A binder for chorismate lyase from Neisseriales faced a mixed chemical problem. Where helix, strand and loop meet, the surface offers nonpolar side chains, charges and polar backbone, and any polar group buried there needs a partner to replace the water it loses.

Target sequence: MIAHTPWHPSPPRLPPALLACLTERGSLTEHLIATGHPFGVTVVMQGMAEVAADEAQWLGLPPGSPAYVRHVLLTLSDTPVVAARSVTPPDATFWREVLERGGRSLGFTLFGELDDLERSPLAYCRAGDDHPLVRLARDAAGLHTPLQHLPARRSRFLRDGAPLIVAEAFLPTLERFLLS

Starting nanobody: QVQLVESGGGSVQAGGSLRLSCVASGDISSIFSFGWFRQAPGKEREGVAALHVKFKTAYYADSVKGRFTVSLDNAKNTVYLQMNSLKPEDTALYYCAASDNADRFNVEPEYFAYWGQGTQVTVSA

The predicted pose of the binder on its target:
Amino acid sequence: MIAHTPWHPSPPRLPPALLACLTERGSLTEHLIATGHPFGVTVVMQGMAEVAADEAQWLGLPPGSPAYVRHVLLTLSDTPVVAARSVTPPDATFWREVLERGGRSLGFTLFGELDDLERSPLAYCRAGDDHPLVRLARDAAGLHTPLQHLPARRSRFLRDGAPLIVAEAFLPTLERFLLS
Amino acid sequence: QVQLVESGGGSVQAGGSLRLSCVASGDISSIFSFGWFRQAPGKEREGVAALHVKFKTAYYADSVKGRFTVSLDNAKNTVYLQMNSLKPEDTALYYCAASDNADRFNVEPEYFAYWGQGTQVTVSA
Repeated sequence: MIAHTPWHPSPPRLPPALLACLTERGSLTEHLIATGHPFGVTVVMQGMAEVAADEAQWLGLPPGSPAYVRHVLLTLSDTPVVAARSVTPPDATFWREVLERGGRSLGFTLFGELDDLERSPLAYCRAGDDHPLVRLARDAAGLHTPLQHLPARRSRFLRDGAPLIVAEAFLPTLERFLLS
Repeated sequence: QVQLVESGGGSVQAGGSLRLSCVASGDISSIFSFGWFRQAPGKEREGVAALHVKFKTAYYADSVKGRFTVSLDNAKNTVYLQMNSLKPEDTALYYCAASDNADRFNVEPEYFAYWGQGTQVTVSA
């Protein structure tokens, strides 16, 4: 059993540029591309993995169940700036097909191509070292810091009752691209 | 299959302007970004500008920033490169390119699947 920081309806205190980015209700990808820096998506892992403790109920799954997971790093000028985790139940075939597209940004799909989506309000936290998002950031970016309270957000999308959780954690590298 | 046809090249004196056009046809719904590249004699092809189709965001190489503008007319499927304050070092064969790679937005040639034949730009001192 992994203890997690509770998700809150209000964002953490942040410098204005980071706060604007974290609270973006539209596409985070669009926000990053708008900086004018070269943008990239690096897929770290995609497939079946254990659902996180704070995800299970939201997905209608028992704790510890398998779920279909996509882990990516969003990059600006080849520098990782956001760690992202998408999670859906194994039987959510529509969402699995969306995630399996590989080369397509979820932002295009979620905010441009799909009709009939319901989205939960954004929820926020400062994710610690035991969170899947922080582990993804630490392992894949090659930046190892002893203490991590990364600003993070998540929401749940529903289509025909099938859930998808999308969560993002901001790496320390992000702020300098937003200020330049 | 996407086809790209450039036009608008020519000769101009330093300080002048030219506007390049690139008409895209075929399966253009699969395109995520357009790019302009150039190659001077004896040099490697270099990226000049890129435009993201969905977000309309542009990226420019430092050597052209503030002088060149990329834009897209969706109704005509035509990408433009407006080149102002031209310098002799801008002399090159200019290529339009298109990318079906959703994972990258940059000016690296290897991420562009479709290429035009090029249009020559010559800038006299």

All structures were computed, and each effect came from comparing predicted interfaces rather than from measurement. Mutations always refer to the binder, which is numbered sequentially rather than by an antibody scheme. The starting nanobody, the first parent sequence, had no reliable pose.

## Mutant 1

H52V+T57I+F105P altered CDR2 and CDR3, where no contacts could be assigned. The predicted effect was unfavorable for binding. The pose remained uncertain, leaving the loss unexplained.

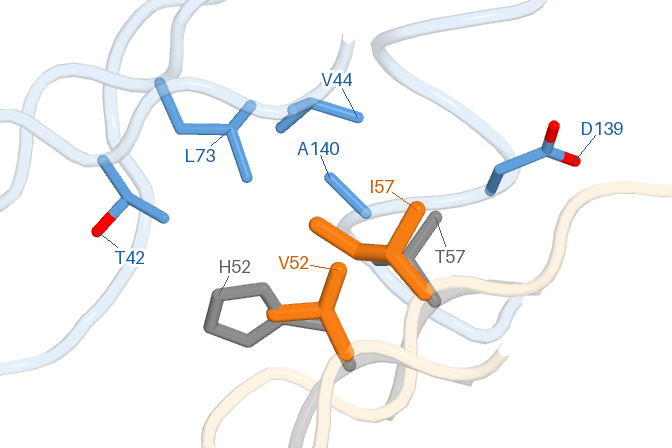
T57I and H52V near target T42, V44 and L73, with the old binder overlaid on the new pose (old side chains gray, new ones orange, target blue). These views use one predicted model apiece and draw its polar contacts as dashes; the discussion ignores those that don't recur across predictions.

## Mutant 2

D103V replaced a CDR3 acid of unknown contacts with a branched nonpolar residue. It left the modelled hold on the target looser than the parent's. No dependable pose emerged to show why.

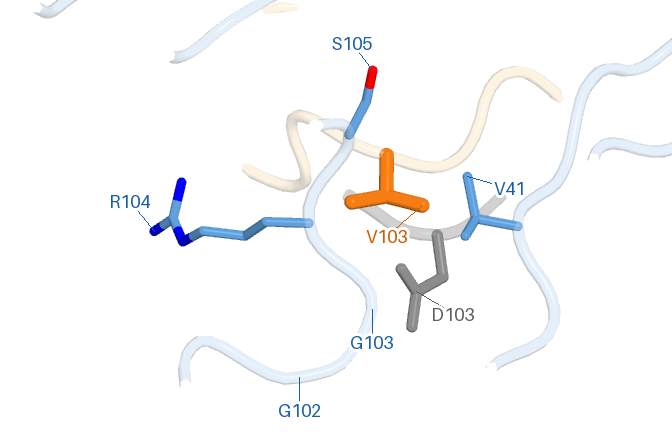
D103V near target V41 and G102 to S105.

## Mutant 3

F32Y+K54F+F55D changed CDR1 and CDR2 residues with no established partners. The predicted verdict was impairment. Placement was still unresolved, and no single mutation could be blamed.

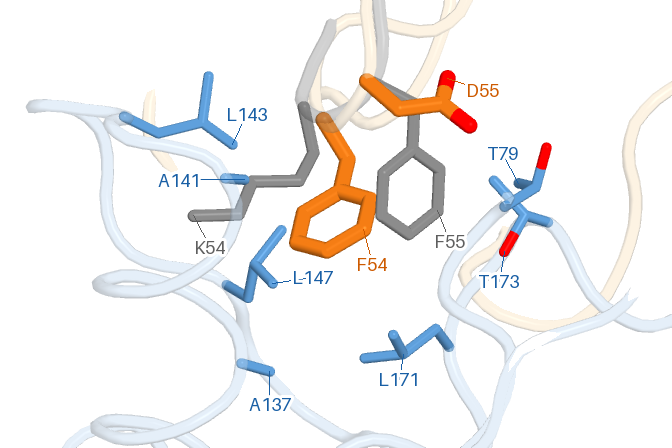
F55D and K54F near target A137, A141 and L143, with the old binder overlaid on the new pose.

## Mutant 4

D103S+R104K+F105W rewrote three consecutive CDR3 residues, none with defined contacts. Contact with the target was expected to weaken. The model again settled on no pose.

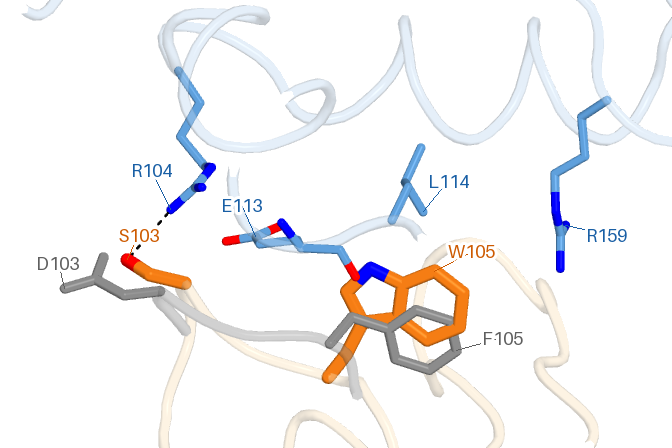
D103S and F105W near target R104, E113, L114 and R159, with the old binder overlaid on the new pose.

## Mutant 5

Y59F+N101Q+A102L removed a CDR2 hydroxyl and enlarged two CDR3 side chains, all without known partners. Weaker binding was computed, with no trustworthy geometry to account for it.

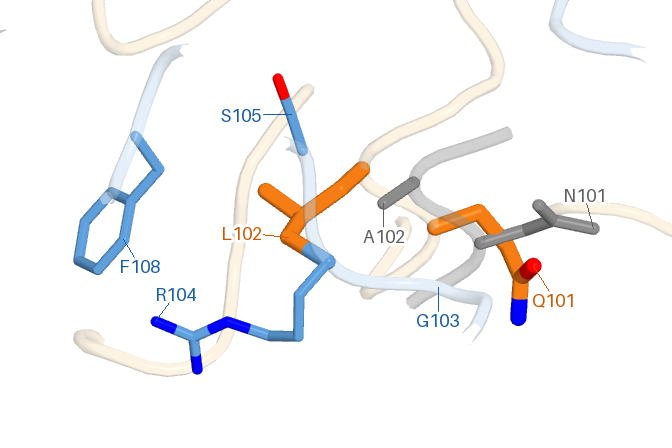
A102L and N101Q near target G103 to S105 and F108.

## Mutant 6

F32R+T57G+A102S+R104F spanned all three CDRs of the still unplaced parent. The predicted effect was unfavorable. This mutant also lacked a credible pose, and the starting sequence remained the parent.

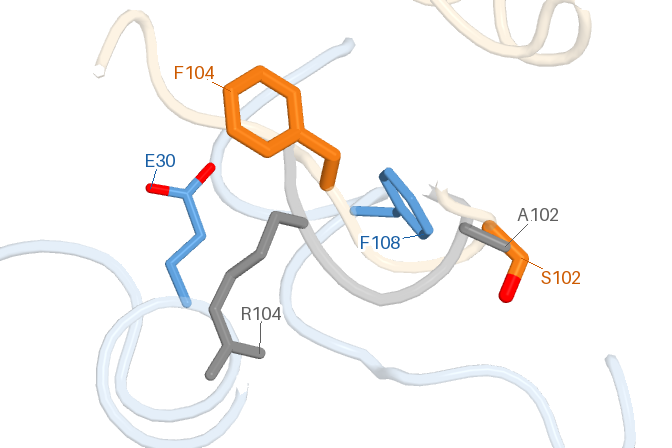
A102S and R104F near target E30 and F108, with the old binder overlaid on the new pose.

## Mutant 7

F32I+N101D+R104H changed one CDR1 and two CDR3 residues whose contacts were undefined. It left the predicted hold far tighter, and this mutant became the parent sequence.

A pose now emerged. Binder H104 packed on target G40 in a strand, binder D101 grazed target G103, and binder I32 made no consistent contact. Glycine leaves the backbone exposed, and a compact, flat imidazole may have lain against it more easily than a long, charged arginine. The three mutations were not separated, so none could take the credit.

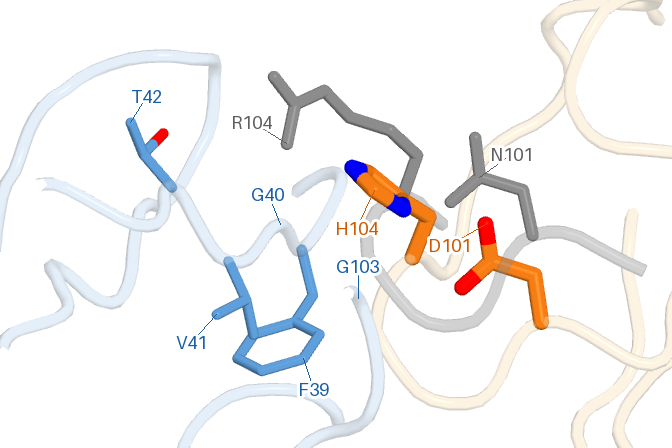
R104H and N101D near target F39 to T42 and G103.

## Mutant 8

Y59L replaced a CDR2 tyrosine that rested on target P38. The predicted verdict was improvement, and the mutation was carried forward.

Binder L59 kept that contact and, in later models of the parent, also reached target H37. Leucine probably fitted this loop better, covering the nonpolar proline ring with less bulk and no hydroxyl to accommodate.

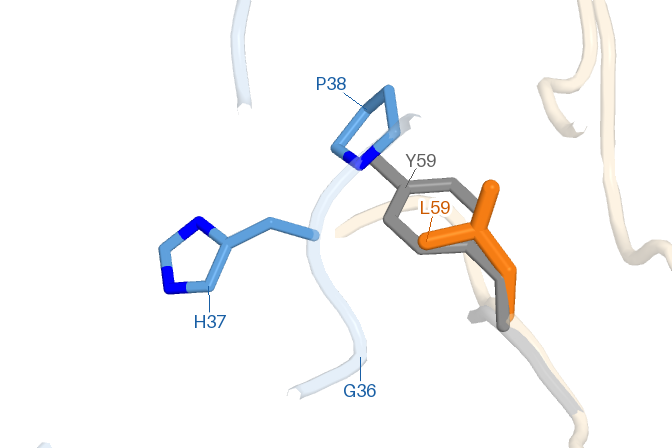
Y59L near target G36, H37 and P38.

## Mutant 9

I32F+K54E+A58P+A102G touched all three CDRs. In the current parent, binder I32 and A102 both lay against target F108, binder K54 brushed target F111, and binder A58 had no regular partner. Contact was expected to strengthen, and all four mutations were kept.

The restored binder F32 packed on target F108, binder E54 just reached the same ring, and binder P58 made no lasting contact. Binder G102 formed a backbone-to-backbone hydrogen bond with target G103. Losing the methyl group may have let CDR3 approach the target loop while phenylalanine covered the nearby aromatic ring, although only the combination was tested.

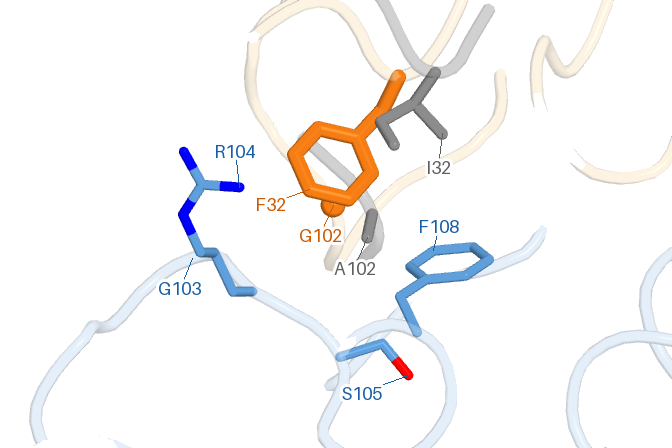
A102G and I32F near target G103 to S105 and F108.

## Mutant 10

F32L+E54A+D103G+F105M replaced two residues touching target F108, binder F32 and (lightly) E54, along with two in CDR3. Binder D103 packed on target V41, G103 and R104 and hydrogen-bonded to the backbones of V41 and R104. Binder F105 packed on target I33 and shared a backbone hydrogen bond with target F39. Much weaker binding was computed, and the parent was retained.

No reliable pose survived. Backbone bonds can in principle outlast a substitution, but glycine may have loosened the segment presenting them, while two aromatic rings were also lost. The individual costs were unknown.

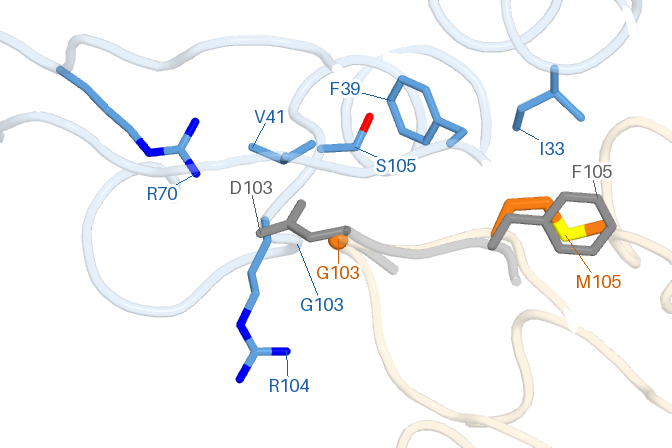
D103G and F105M near target I33, F39, V41 and R104.

## Mutant 11

S30F enlarged a CDR1 serine that had no persistent target contact. The predicted effect was roughly neutral, and the mutation was not kept. The new ring only skimmed target R104, probably burying too little surface to matter.

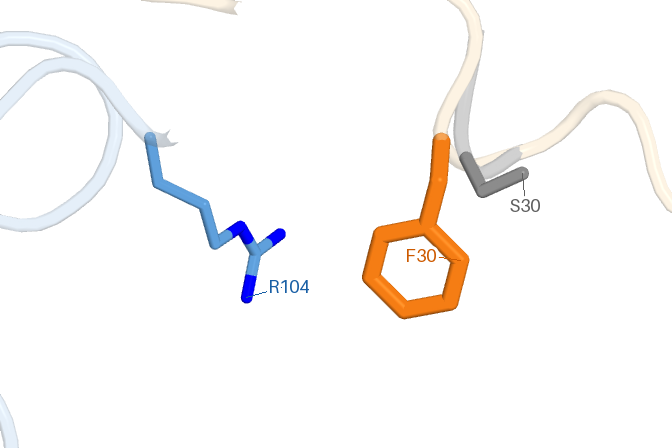
S30F near target R104.

## Mutant 12

S29E+H52F+T57V changed a noncontacting CDR1 serine and two CDR2 residues that packed on the target's helical I33. It left the modelled hold looser, so the parent stood.

Binder E29 found no steady partner. Binder F52 and V57 still met target I33, and V57 added target A34, but the unchanged binder F55 lost its packing on target S27 and T29. The more hydrophobic pair may have shifted CDR2 along the helix, gaining one contact at a neighbor's expense.

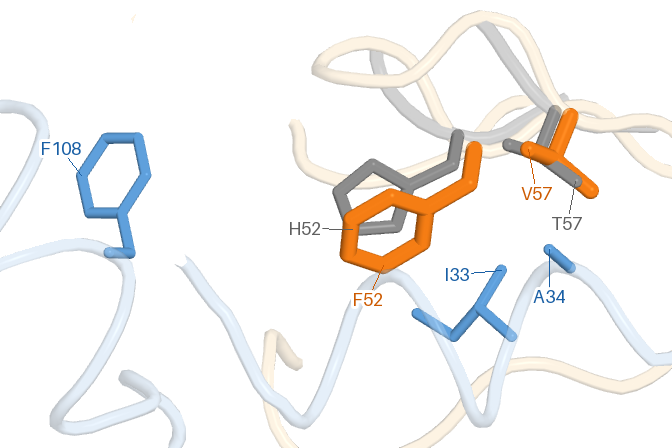
T57V and H52F near target I33, A34 and F108.

## Mutant 13

N106T replaced a CDR3 asparagine in marginal contact with target P38. The predicted verdict was essentially no change, and the parent was retained. Threonine packed more fully on the proline, plausibly through its methyl group, but the added contact brought no clear gain.

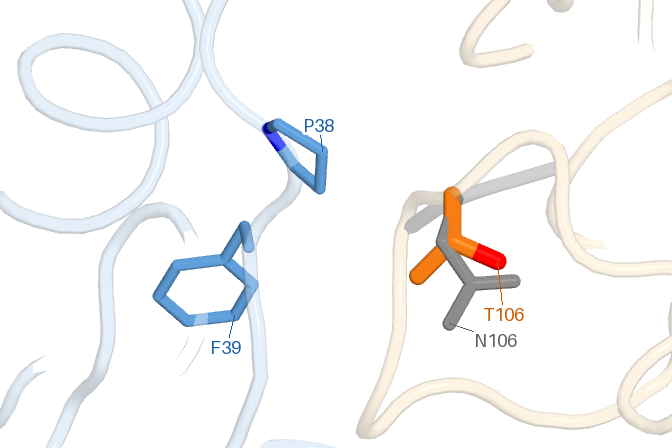
N106T near target P38 and F39.

## Mutant 14

F32R+H52D+L59V altered three packing residues: binder F32 on target F108, H52 on target I33, and L59 on target H37 and P38. Contact was expected to weaken greatly, and the mutant was dropped.

The nanobody moved to a different pose. Binder D52 formed a salt bridge with target R13, binder R32 pressed against that same arginine despite their like charges, and binder V59 barely reached target L19. Charges facing nonpolar partners, together with a shorter side chain at 59, probably made the former site untenable, and the new salt bridge did not compensate.

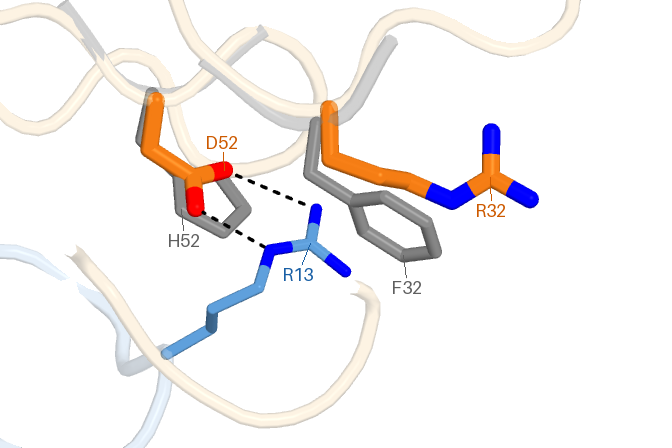
F32R and H52D near target R13, with the old binder overlaid on the new pose.

## Mutant 15

F105R replaced the CDR3 ring that packed on target I33, in a residue whose backbone bonded to target F39. Far weaker binding was computed, and the mutation was discarded.

The pose became unreliable with this single change. Arginine could supply the same backbone groups, so the likely cause was the exchange of a nonpolar ring for a flexible, charged side chain beside target I33.

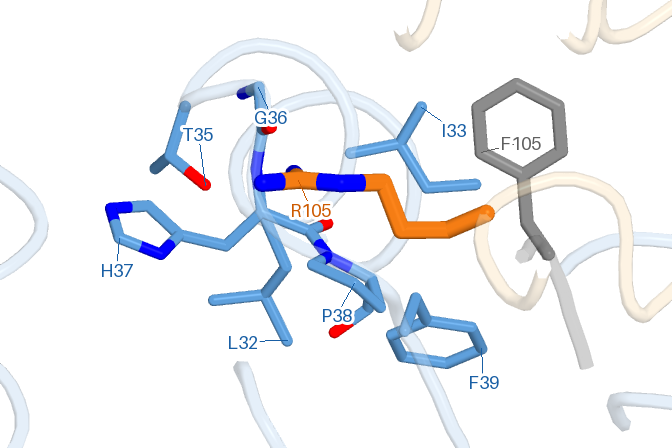
F105R near target I33 and G36 to F39, with the mutant overlaid on the parent's pose.

## Design and interface preferences

The best design was mutant 9, which carried K54E+A58P+Y59L+N101D+A102G+R104H relative to the start. It had a confidently modelled interface and far better predicted binding.

Final sequence: QVQLVESGGGSVQAGGSLRLSCVASGDISSIFSFGWFRQAPGKEREGVAALHVEFKTPLYADSVKGRFTVSLDNAKNTVYLQMNSLKPEDTALYYCAASDDGDHFNVEPEYFAYWGQGTQVTVSA

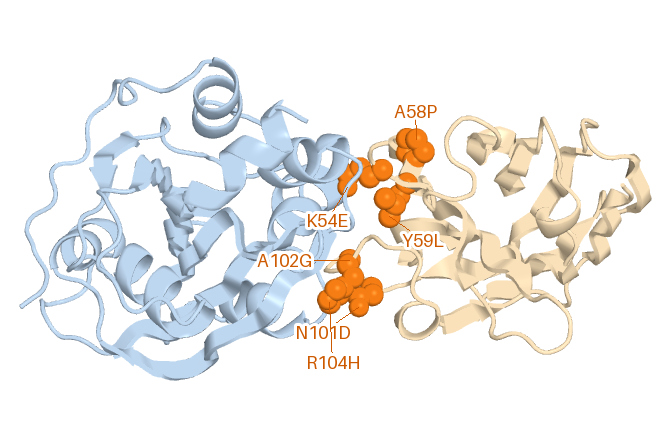
The final complex, with the target pale blue, the binder pale orange and side chains differing from the start as orange spheres.

The predictions favored a CDR3 that met the target's exposed backbone. Binder G102 bonded to target G103, binder D103 to target V41 and R104, and binder F105 to target F39, while binder H104 lay on target G40. Glycine, aspartate and histidine suited positions 102 to 104 in this design, though none was isolated in the final pose. The evidence for a nonpolar ring over a charge at 105 was more direct.

Around this segment, the models favored packing. Binder F32 covered target F108, and leucine was preferred to tyrosine at 59, against target H37 and P38. Binder H52, F55 and T57 gathered around target I33, with F55 also covering target S27, T29 and E30.

The predictions argued against placing charges at binder 105 or at 32 and 52 together, stripping several central side chains at once, and adding CDR2 hydrophobicity at the cost of F55's contacts. Extra contact at peripheral binder positions 30 and 106 offered no clear predicted benefit.